# Substitutions in a minibinder against bacterial ribosomal protein uS17

The target was the bacterial small ribosomal subunit protein uS17.

Target sequence: MSSAANPARGSRKSEIGVVTSDKTAKTRRVEIDRLVSHPKYGKFQRRRTVAIAHDEEQISHAGDLVEIVETRPISKTKHWRVVRVIRSSASASDQADS

Starting minibinder: PDWSEEEALQRSYTFLRYAERQGGDFDPEAFLEVLRERASPDVVRRVEPRFRREIEELRRRFRERQ

Structure prediction before any mutation:
């Protein structure tokens, strides 16, 4: 149970982003919009980063806003895990039908 | 493990961009619940009022565009 929790002491990065693909059962493509400070220009730059996250319990779907946490590489590109769904797109679209 | 103020602001930006993409109809409490779990009360106190104002302004801008 003390799996990956023990060694790195608070080095695990957390991000939030939008699931853009859920075509694979336990894999989610998550886009993260962030501001990155540029040391030379002194202003923030907008960046969109793609993270490939593992969703073991399959709780997220395309369109959802989720929280992901950095983890050991599961594969070459899968370094994240979905930990919760912040906002489900299905709930947001229910009123569009009425 | 804990979000710094800078990190909390970055994640609030991500939520605001999501809200913008979805047309501005968002419950800010969804983000604030995560913020309270991941950040210290001091960080929450500093970030929450700014976030609430920004999401309300986003909603107003969408209404004024039509």
């Amino acid at each position: 149970m003390s799996s990956a929790a023990n060694p790195a002491r608070g080095s695990r990065k957390s991000e939030i982003g939008v699931v853009t693909s859920d075509k694979t059962a336990k894999t989610r493509r998550v886009e993260i919009d962030r501001l990155v400070s540029h040391p030379k220009y002194g202003k923030f730059q907008r960046r969109r980063t793609v993270a490939i996250a593992h969703d073991e319990e399959q709780i997220s779907h395309a369109g959802d806003l989720v929280e992901i946490v950095e983890t050991r590489p599961i594969s070459k590109t899968k370094h994240w895990r979905v930990v919760r769904v912040i906002r489900s797109s299905a709930s947001a679209s229910d009123q569009a039908d009425s | 493990p804990d979000w710094s103020e800078e990190e909390a602001l970055q994640r609030s930006y991500t939520f605001l961009r999501y809200a913008e993409r979805q047309g501005g109809d968002f419950d800010p409490e969804a983000f604030l619940e995560v913020l309270r779990e991941r950040a210290s009360p001091d960080v929450v106190r500093r970030v929450e009022p700014r976030f609430r104002r920004e999401i309300e302004e986003l909603r107003r801008r969408f209404r004024e565009r039509q």

Nothing was tested in the laboratory, and all structures and effects on binding described here are computed predictions.

## 1. R11E

The R11E variant was expected to bind far more weakly than the starting design. Arg11, in the binder's first helix, had formed a salt bridge with target Glu15, hydrogen-bonded to the backbone of Ser14 and rested against Ile16. With glutamate there, the complex could not be modelled reliably. The charge reversal probably replaced attraction to Glu15 with repulsion, and Arg11 was retained.

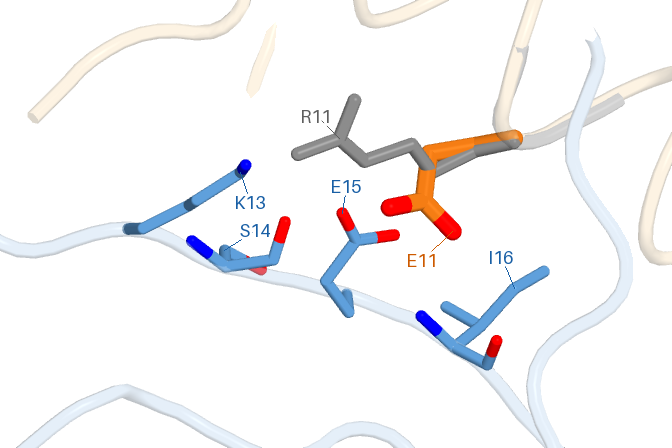
R11E laid onto the earlier design's pose near target Ser14, Glu15 and Ile16, with the old side chain in gray, the new one in orange and target residues in blue. Throughout, dashed lines are the polar contacts of just the one model drawn; the discussion ignores those that don't recur across predictions.

## 2. D2H and E33R

This variant showed a gain in predicted affinity and became the best design so far. Neither binder position, in the N-terminal loop and second helix respectively, touched the target consistently before or after. Elsewhere, binder Pro1 settled against target Ser14 and Val69, and binder Arg11 added packing against Glu15. The benefit may therefore have been indirect, and it could not be assigned to either substitution alone.

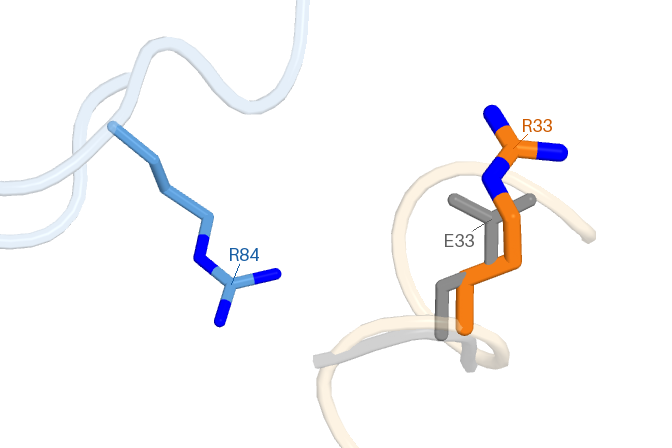
E33R shown with target Arg84.

## 3. E64A

The model indicated that E64A left binding about as strong as in the best design so far. Position 64, in the binder's third helix, made no lasting contact with the target as glutamate or alanine, so its charge appeared to matter little. The substitution was not carried forward.

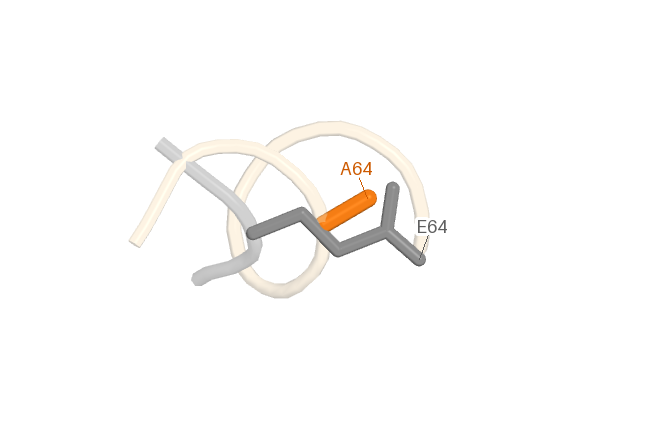
E64A, with no target residue close enough to be drawn.

## 4. R11I

For R11I, binding was expected to be much weaker than for the best design so far. No dependable binding pose was found. Isoleucine could supply neither the salt bridge to target Glu15 nor the side-chain hydrogen bond to the Ser14 backbone. Since it is uncharged, the result suggested that losing arginine's polar contacts was costly even without repulsion. Binder Arg11 stayed.

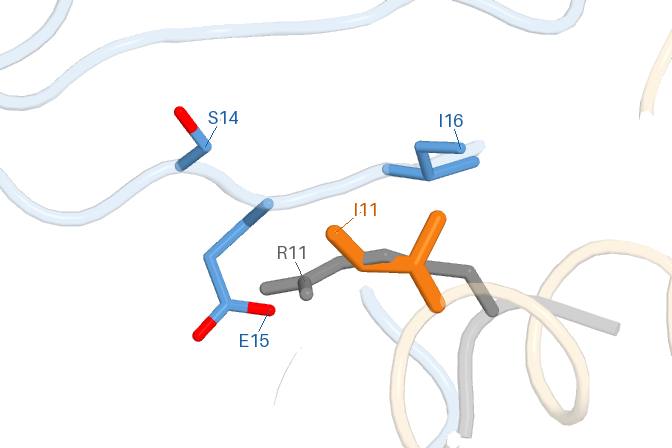
R11I shown with target Ser14, Glu15 and Ile16.

## 5. F26V

F26V raised the predicted affinity and was adopted into the best design so far. Both phenylalanine and valine at this binder loop position lay against target Arg87. With valine, Arg87 also gained hydrogen bonds to binder Tyr18, Gln22 and the backbone of Asp25. In exchange, binder Tyr18 gave up its bond to the target Gly63 backbone, and binder Tyr13 lost contact with Arg46. The smaller side chain plausibly left room for polar groups to gather around Arg87.

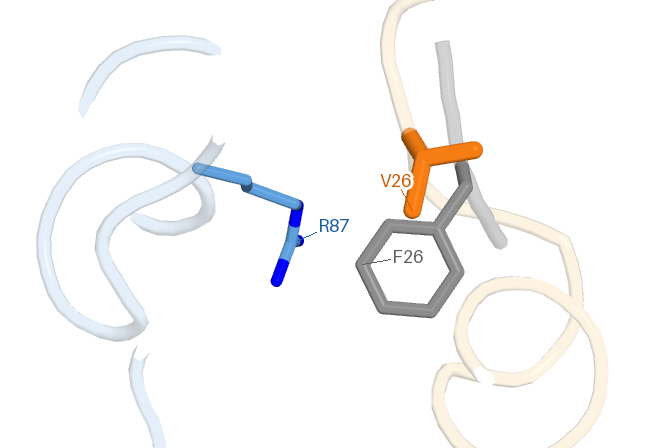
F26V shown with target Arg87.

## 6. E64A

In the model, E64A on the Val26 background left the strength of the interface essentially unchanged. As before, neither side chain at this third-helix position of the binder engaged the target, and Glu64 was kept.

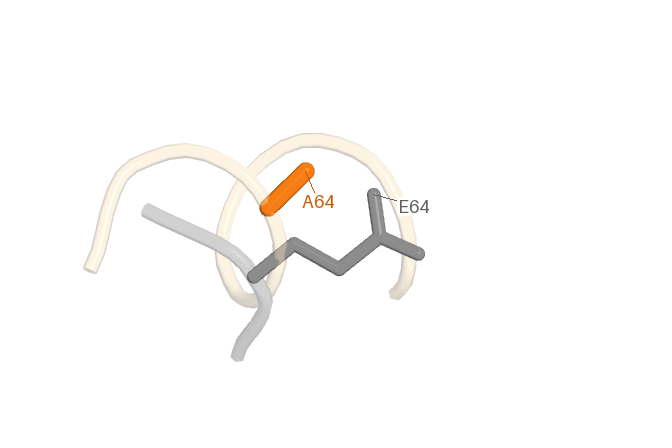
E64A, with no target residue near enough to appear.

## 7. Y18T and V34S

This variant was expected to bind far less well than the best design so far and was discarded. Binder Tyr18, in the first helix, had covered target Val18, Leu65 and Arg87 and hydrogen-bonded to the last. Binder Val34, in the second helix, had rested on target Arg84 and Ile86. The variant gave no reliable pose. Two small polar side chains probably could not cover this largely hydrophobic surface, although their separate effects were unresolved.

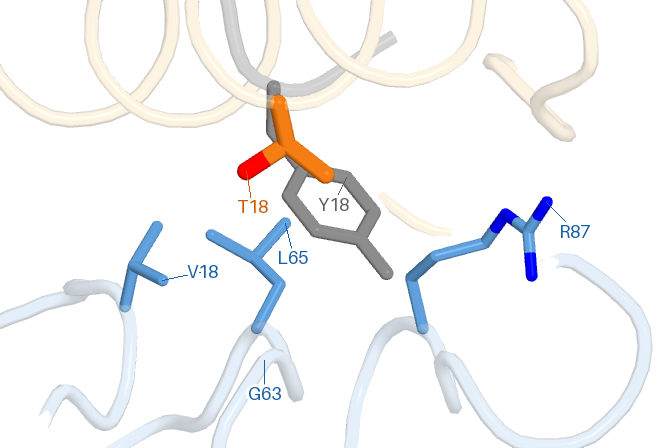
Y18T shown with target Val18, Gly63, Leu65 and Arg87.

## 8. F31W

F31W lowered the predicted affinity relative to the best design so far. Phe31, in the binder's second helix, had only grazed target Ile86, whereas tryptophan contacted both Ile16 and Ile86. Binder Tyr18 also regained its bond to the target Gly63 backbone. However, binder Pro1 lost target Ser14 and Val69, and binder Tyr13 lost Arg34. The larger ring may have shifted the binder enough to outweigh the local gain, and Phe31 was retained.

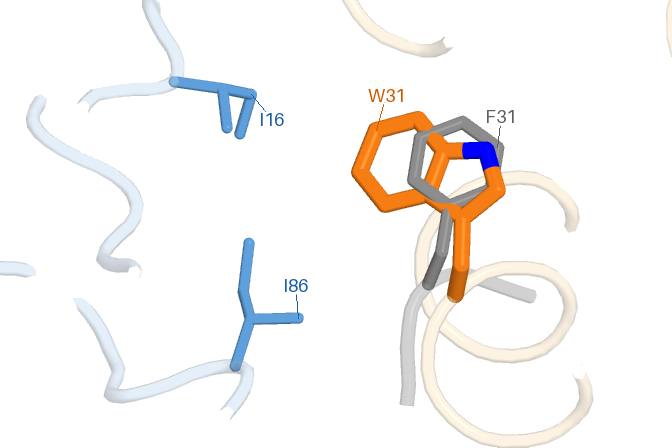
F31W shown with target Ile16 and Ile86.

## 9. P1G and E37M

The model indicated that this pair weakened the interface, and the best design so far stood. Glycine at the binder's N-terminus lost proline's packing against target Ser14 and Val69 and only brushed Arg12. In the second helix, uncharged Met37 replaced a salt bridge to target Arg84 with a marginal contact. Binder Tyr18 and Gln22 also lost their hydrogen bonds to target Arg87. Any of these losses could have contributed.

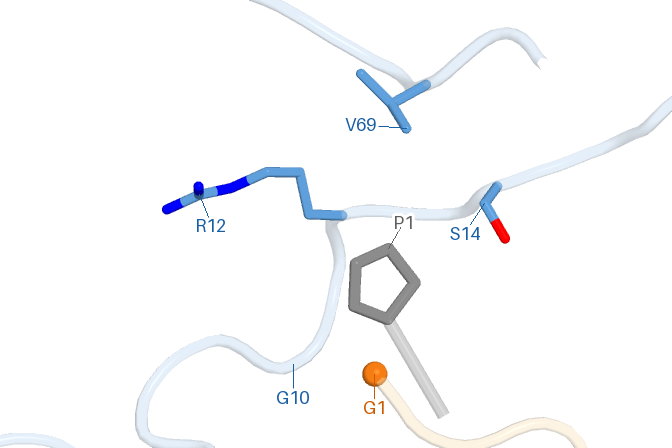
P1G shown with target Gly10, Arg12, Ser14 and Val69.

## 10. T14D and Q22E

Binding of this variant was expected to be much weaker than that of the best design so far, and it was dropped. In the binder's first helix, Thr14 had touched target Ile16 and hydrogen-bonded to the Asp33 backbone, while Gln22 had bonded to Arg87. The variant could not be placed on the target with confidence. Aspartate probably fitted poorly between a hydrophobic side chain and another acid, but an effect of Q22E could not be excluded.

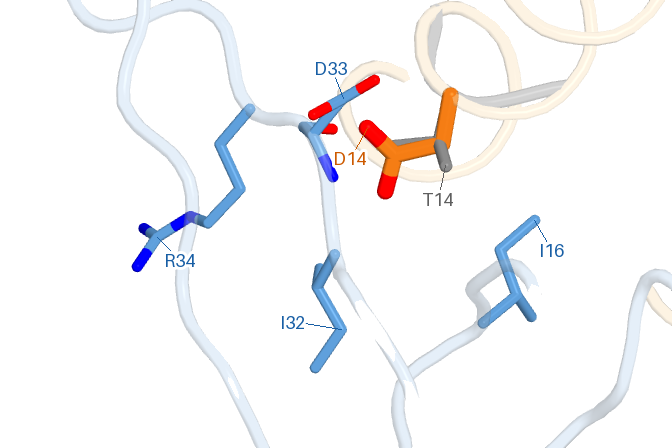
T14D laid onto the earlier design's pose near target Ile16, Ile32, Asp33 and Arg34.

## 11. P1A and V26M

This pair reduced the predicted affinity and did not displace the best design so far. Binder Ala1 kept none of proline's contacts. Met26 still lay against target Arg87, but the hydrogen bonds from binder Tyr18, Gln22 and Asp25 to that arginine disappeared, consistent with crowding by a longer side chain. Binder Tyr18 bonded to the target Gly63 backbone instead. Binder Arg17 gained a salt bridge with target Asp33 but also approached the like-charged Arg48.

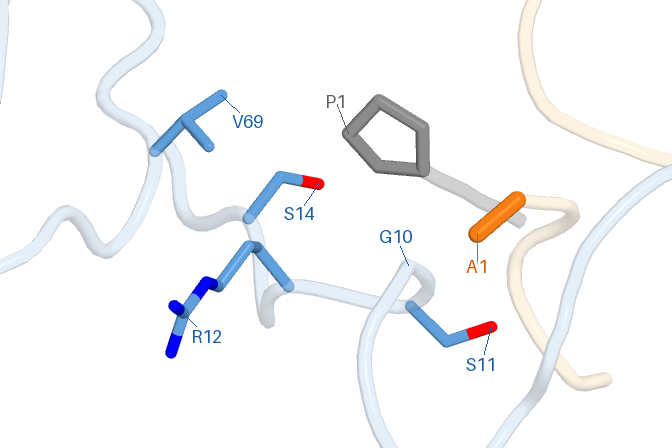
P1A shown with target Gly10, Ser11, Arg12, Ser14 and Val69.

## 12. Y13W and Y18W

According to the model, these two first-helix tryptophans weakened binding relative to the best design so far, and neither was kept. Binder Trp13 added target Asp33 and Arg46 to its existing neighbours, Arg34 and Leu35. Binder Trp18 preserved tyrosine's packing and reached target Ser88, but hydrogen-bonded to the Gly63 backbone in place of Arg87. Binder Gln22 and Asp25 also released Arg87, and Pro1 lost target Val69. The broader coverage, and a new salt bridge from binder Arg17 to target Asp33, apparently did not compensate.

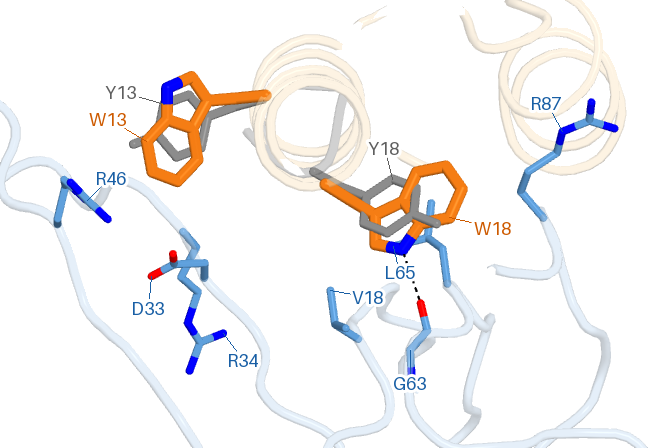
Y18W and Y13W shown with target Val18, Asp33, Arg34, Arg46, Gly63, Leu65 and Arg87.

## 13. P1V and F15W

This variant was expected to bind far more weakly than the best design so far and was set aside. Binder Val1 made only glancing contact with target Arg12, Ser14 and Val69. In the first helix, Trp15 kept phenylalanine's contact with target Leu65 and added Ile16, while binder Arg17 came close to the like-charged target Arg48. A looser N-terminus and excess bulk at position 15 were possible causes, but the contacts did not fully explain the size of the loss.

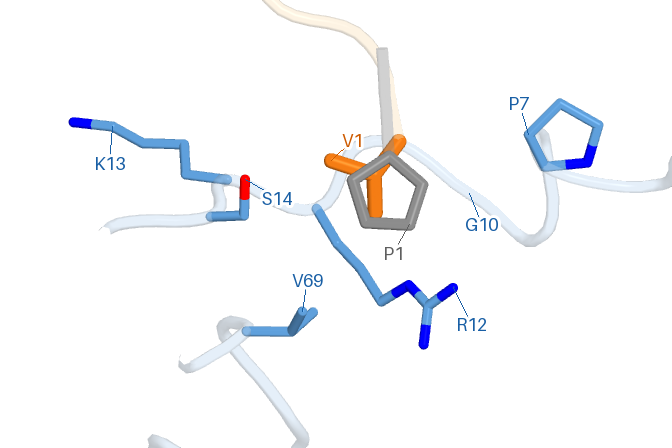
P1V shown with target Pro7, Gly10, Arg12, Lys13, Ser14 and Val69.

## 14. E7D and F62L

This pair improved the predicted affinity, and the variant became the best design so far. Position 7 lay in the binder's first helix and position 62 in its third. Neither held a persistent contact with the target before or after, so the contacts offered no explanation, and the two contributions could not be separated.

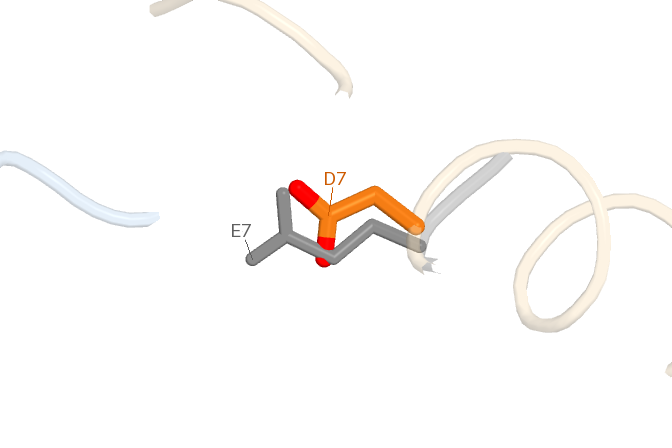
E7D, with no target residue close enough to be drawn.

## 15. R11A and V26F

The model indicated a weaker interface than in the best design so far, and neither substitution was adopted. Binder Ala11 still touched target Ile16 but lost the interactions with Ser14 and Glu15. Phe26 only skimmed target Arg87, which lost its hydrogen bonds to binder Tyr18 and Gln22, partly reversing the changes seen with F26V. Unlike the glutamate and isoleucine variants at position 11, this one kept a defined pose. Alanine may have been easier to accommodate, although the backgrounds differed.

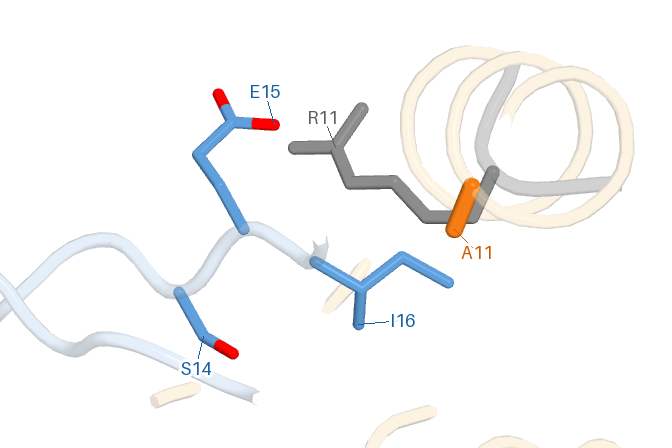
R11A shown with target Ser14, Glu15 and Ile16.

## 16. T14V and E54D

Binding was expected to be on par with the best design so far, which was retained. Binder Val14, similar in shape to threonine, kept the contact with target Ile16 but lost the hydrogen bond to the Asp33 backbone. Binder Gln10 bonded to that backbone instead, and Tyr18 to that of target Gly63. Position 54, in the third helix, remained outside the interface. The threonine hydroxyl thus appeared replaceable, perhaps because Gln10 compensated.

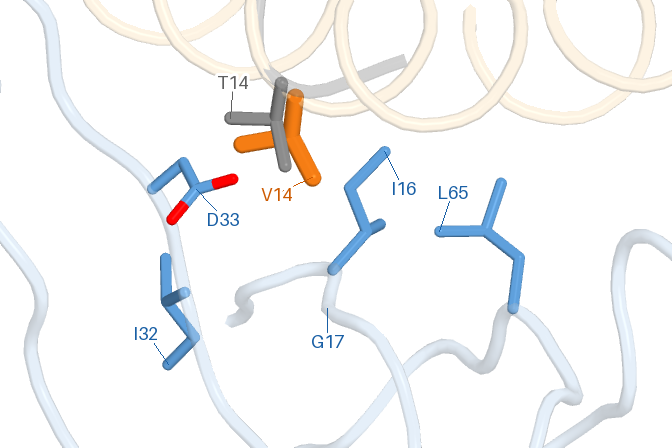
T14V shown with target Ile16, Gly17, Ile32, Asp33 and Leu65.

## 17. F15M and Y18L

This variant showed a large loss in predicted affinity against the best design so far and was rejected. Binder Met15 still touched target Leu65, and Leu18 still touched Val18 and Leu65, but position 18 lost both its packing and its hydrogen bond with Arg87. Binder Pro1 left target Val69, and binder Arg17 paired with Asp33 while nearing Arg48. Hydrophobicity alone seemed insufficient where the two aromatic rings had been.

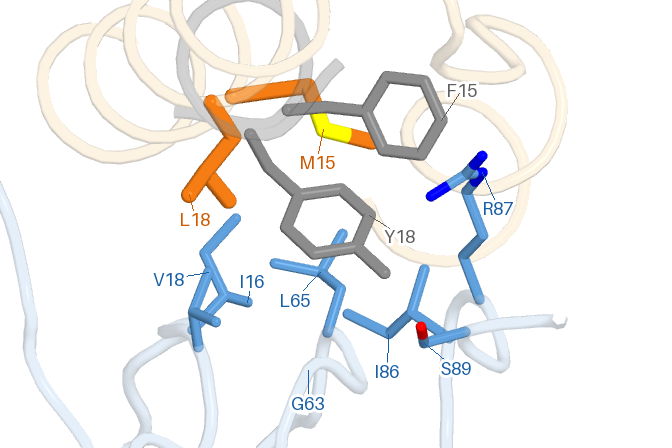
Y18L and F15M shown with target Ile16, Val18, Gly63, Leu65, Ile86, Arg87 and Ser89.

## 18. P1K and Y13F

In the model, this pair greatly weakened binding relative to the best design so far, and it was not kept. Binder Lys1 lost proline's contacts with target Ser14 and Val69. Phe13 retained target Arg34 and Leu35 and added Asp33, while binder Tyr18 gained a bond to the Gly63 backbone. The N-terminal change was the more visible loss, and a lysine might be unwelcome near target Arg12, but removal of the Tyr13 hydroxyl could also have mattered.

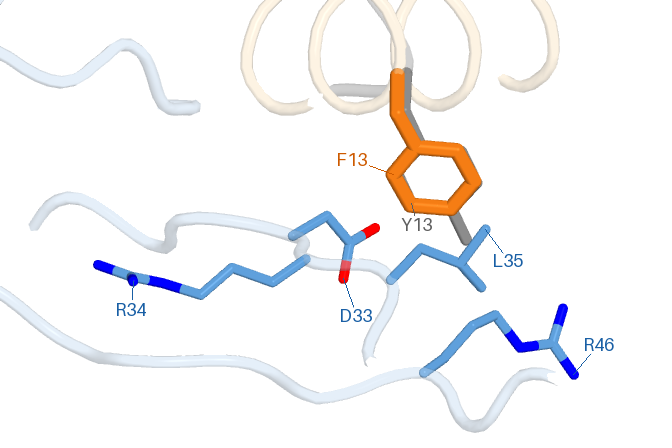
Y13F shown with target Asp33, Arg34, Leu35 and Arg46.

## 19. F15M and R21M

This variant was expected to bind much more weakly than the best design so far and was not adopted. Binder Met15 only brushed target Ile16 and Leu65. Further along the first helix, Met21 left the interface, removing a salt bridge with target Asp33 along with an unfavorable approach to Arg48. Binder Arg17 took up a bridge to Asp33 and Tyr18 bonded to the Gly63 backbone, but Tyr18 and Gln22 both lost their bonds to target Arg87. Both F15M variants fared poorly, which implicated the missing ring without isolating it.

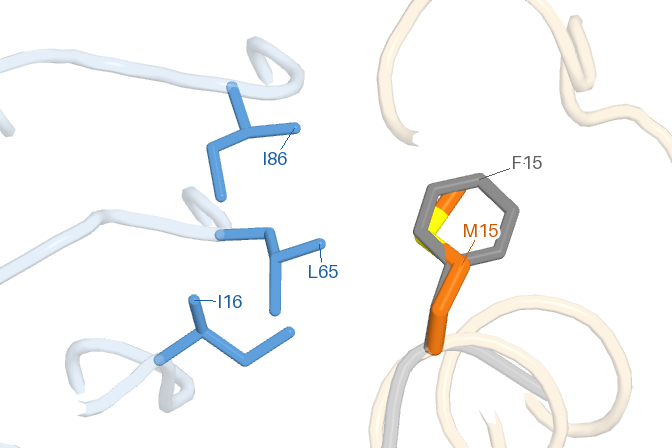
F15M shown with target Ile16, Leu65 and Ile86.

## Final design and the preferences of the target

The best design overall was variant 14, which carried D2H, E7D, F26V, E33R and F62L. It was predicted to bind far better than the starting design, with a confidently modelled interface.

Final sequence: PHWSEEDALQRSYTFLRYAERQGGDVDPEAFLRVLRERASPDVVRRVEPRFRREIEELRRRLRERQ

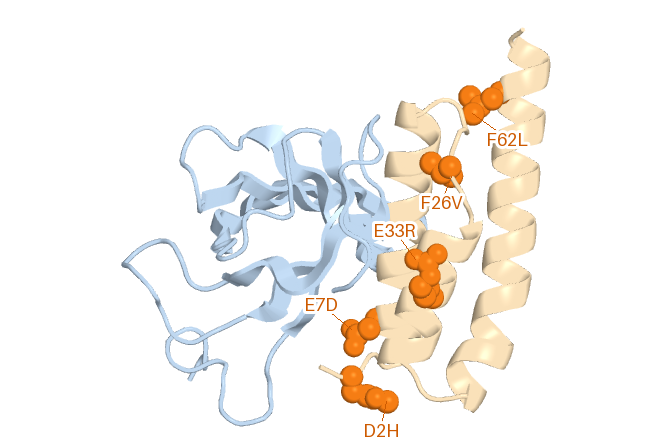
The final complex, with the target in pale blue, the binder in pale orange and side chains that differ from the start as orange spheres.

The predictions favored a first helix laid across the target's strands, with Arg11 pairing with target Glu15 and bonding to the Ser14 backbone. Binder Phe15 and Tyr18 covered the hydrophobic surface around target Leu65 and Val18, and threonine or valine at position 14 suited target Ile16. Binder Gln10 and Tyr13 engaged target Arg34 and Leu35, while Arg21 paired with Asp33.

Around target Arg87, the predictions favored a compact valine at binder position 26, with hydrogen bonds from Tyr18, Gln22 and the Asp25 backbone. Proline was preferred at the N-terminus, against target Ser14 and Val69. In the second helix, Val34 rested on target Arg84 and Ile86, and Glu37 and Arg38 complemented the charges of target Arg84 and Glu67.

The predictions argued against replacing binder Arg11, Pro1, Phe15 or Tyr18, adding bulk at positions 26 or 31, and probably placing an acid at position 14. Only the R11E, R11I, F26V and F31W effects among these came from single substitutions, so the remaining preferences were less certain. Larger side chains that reached more of the target did not improve predicted binding when established contacts were lost elsewhere.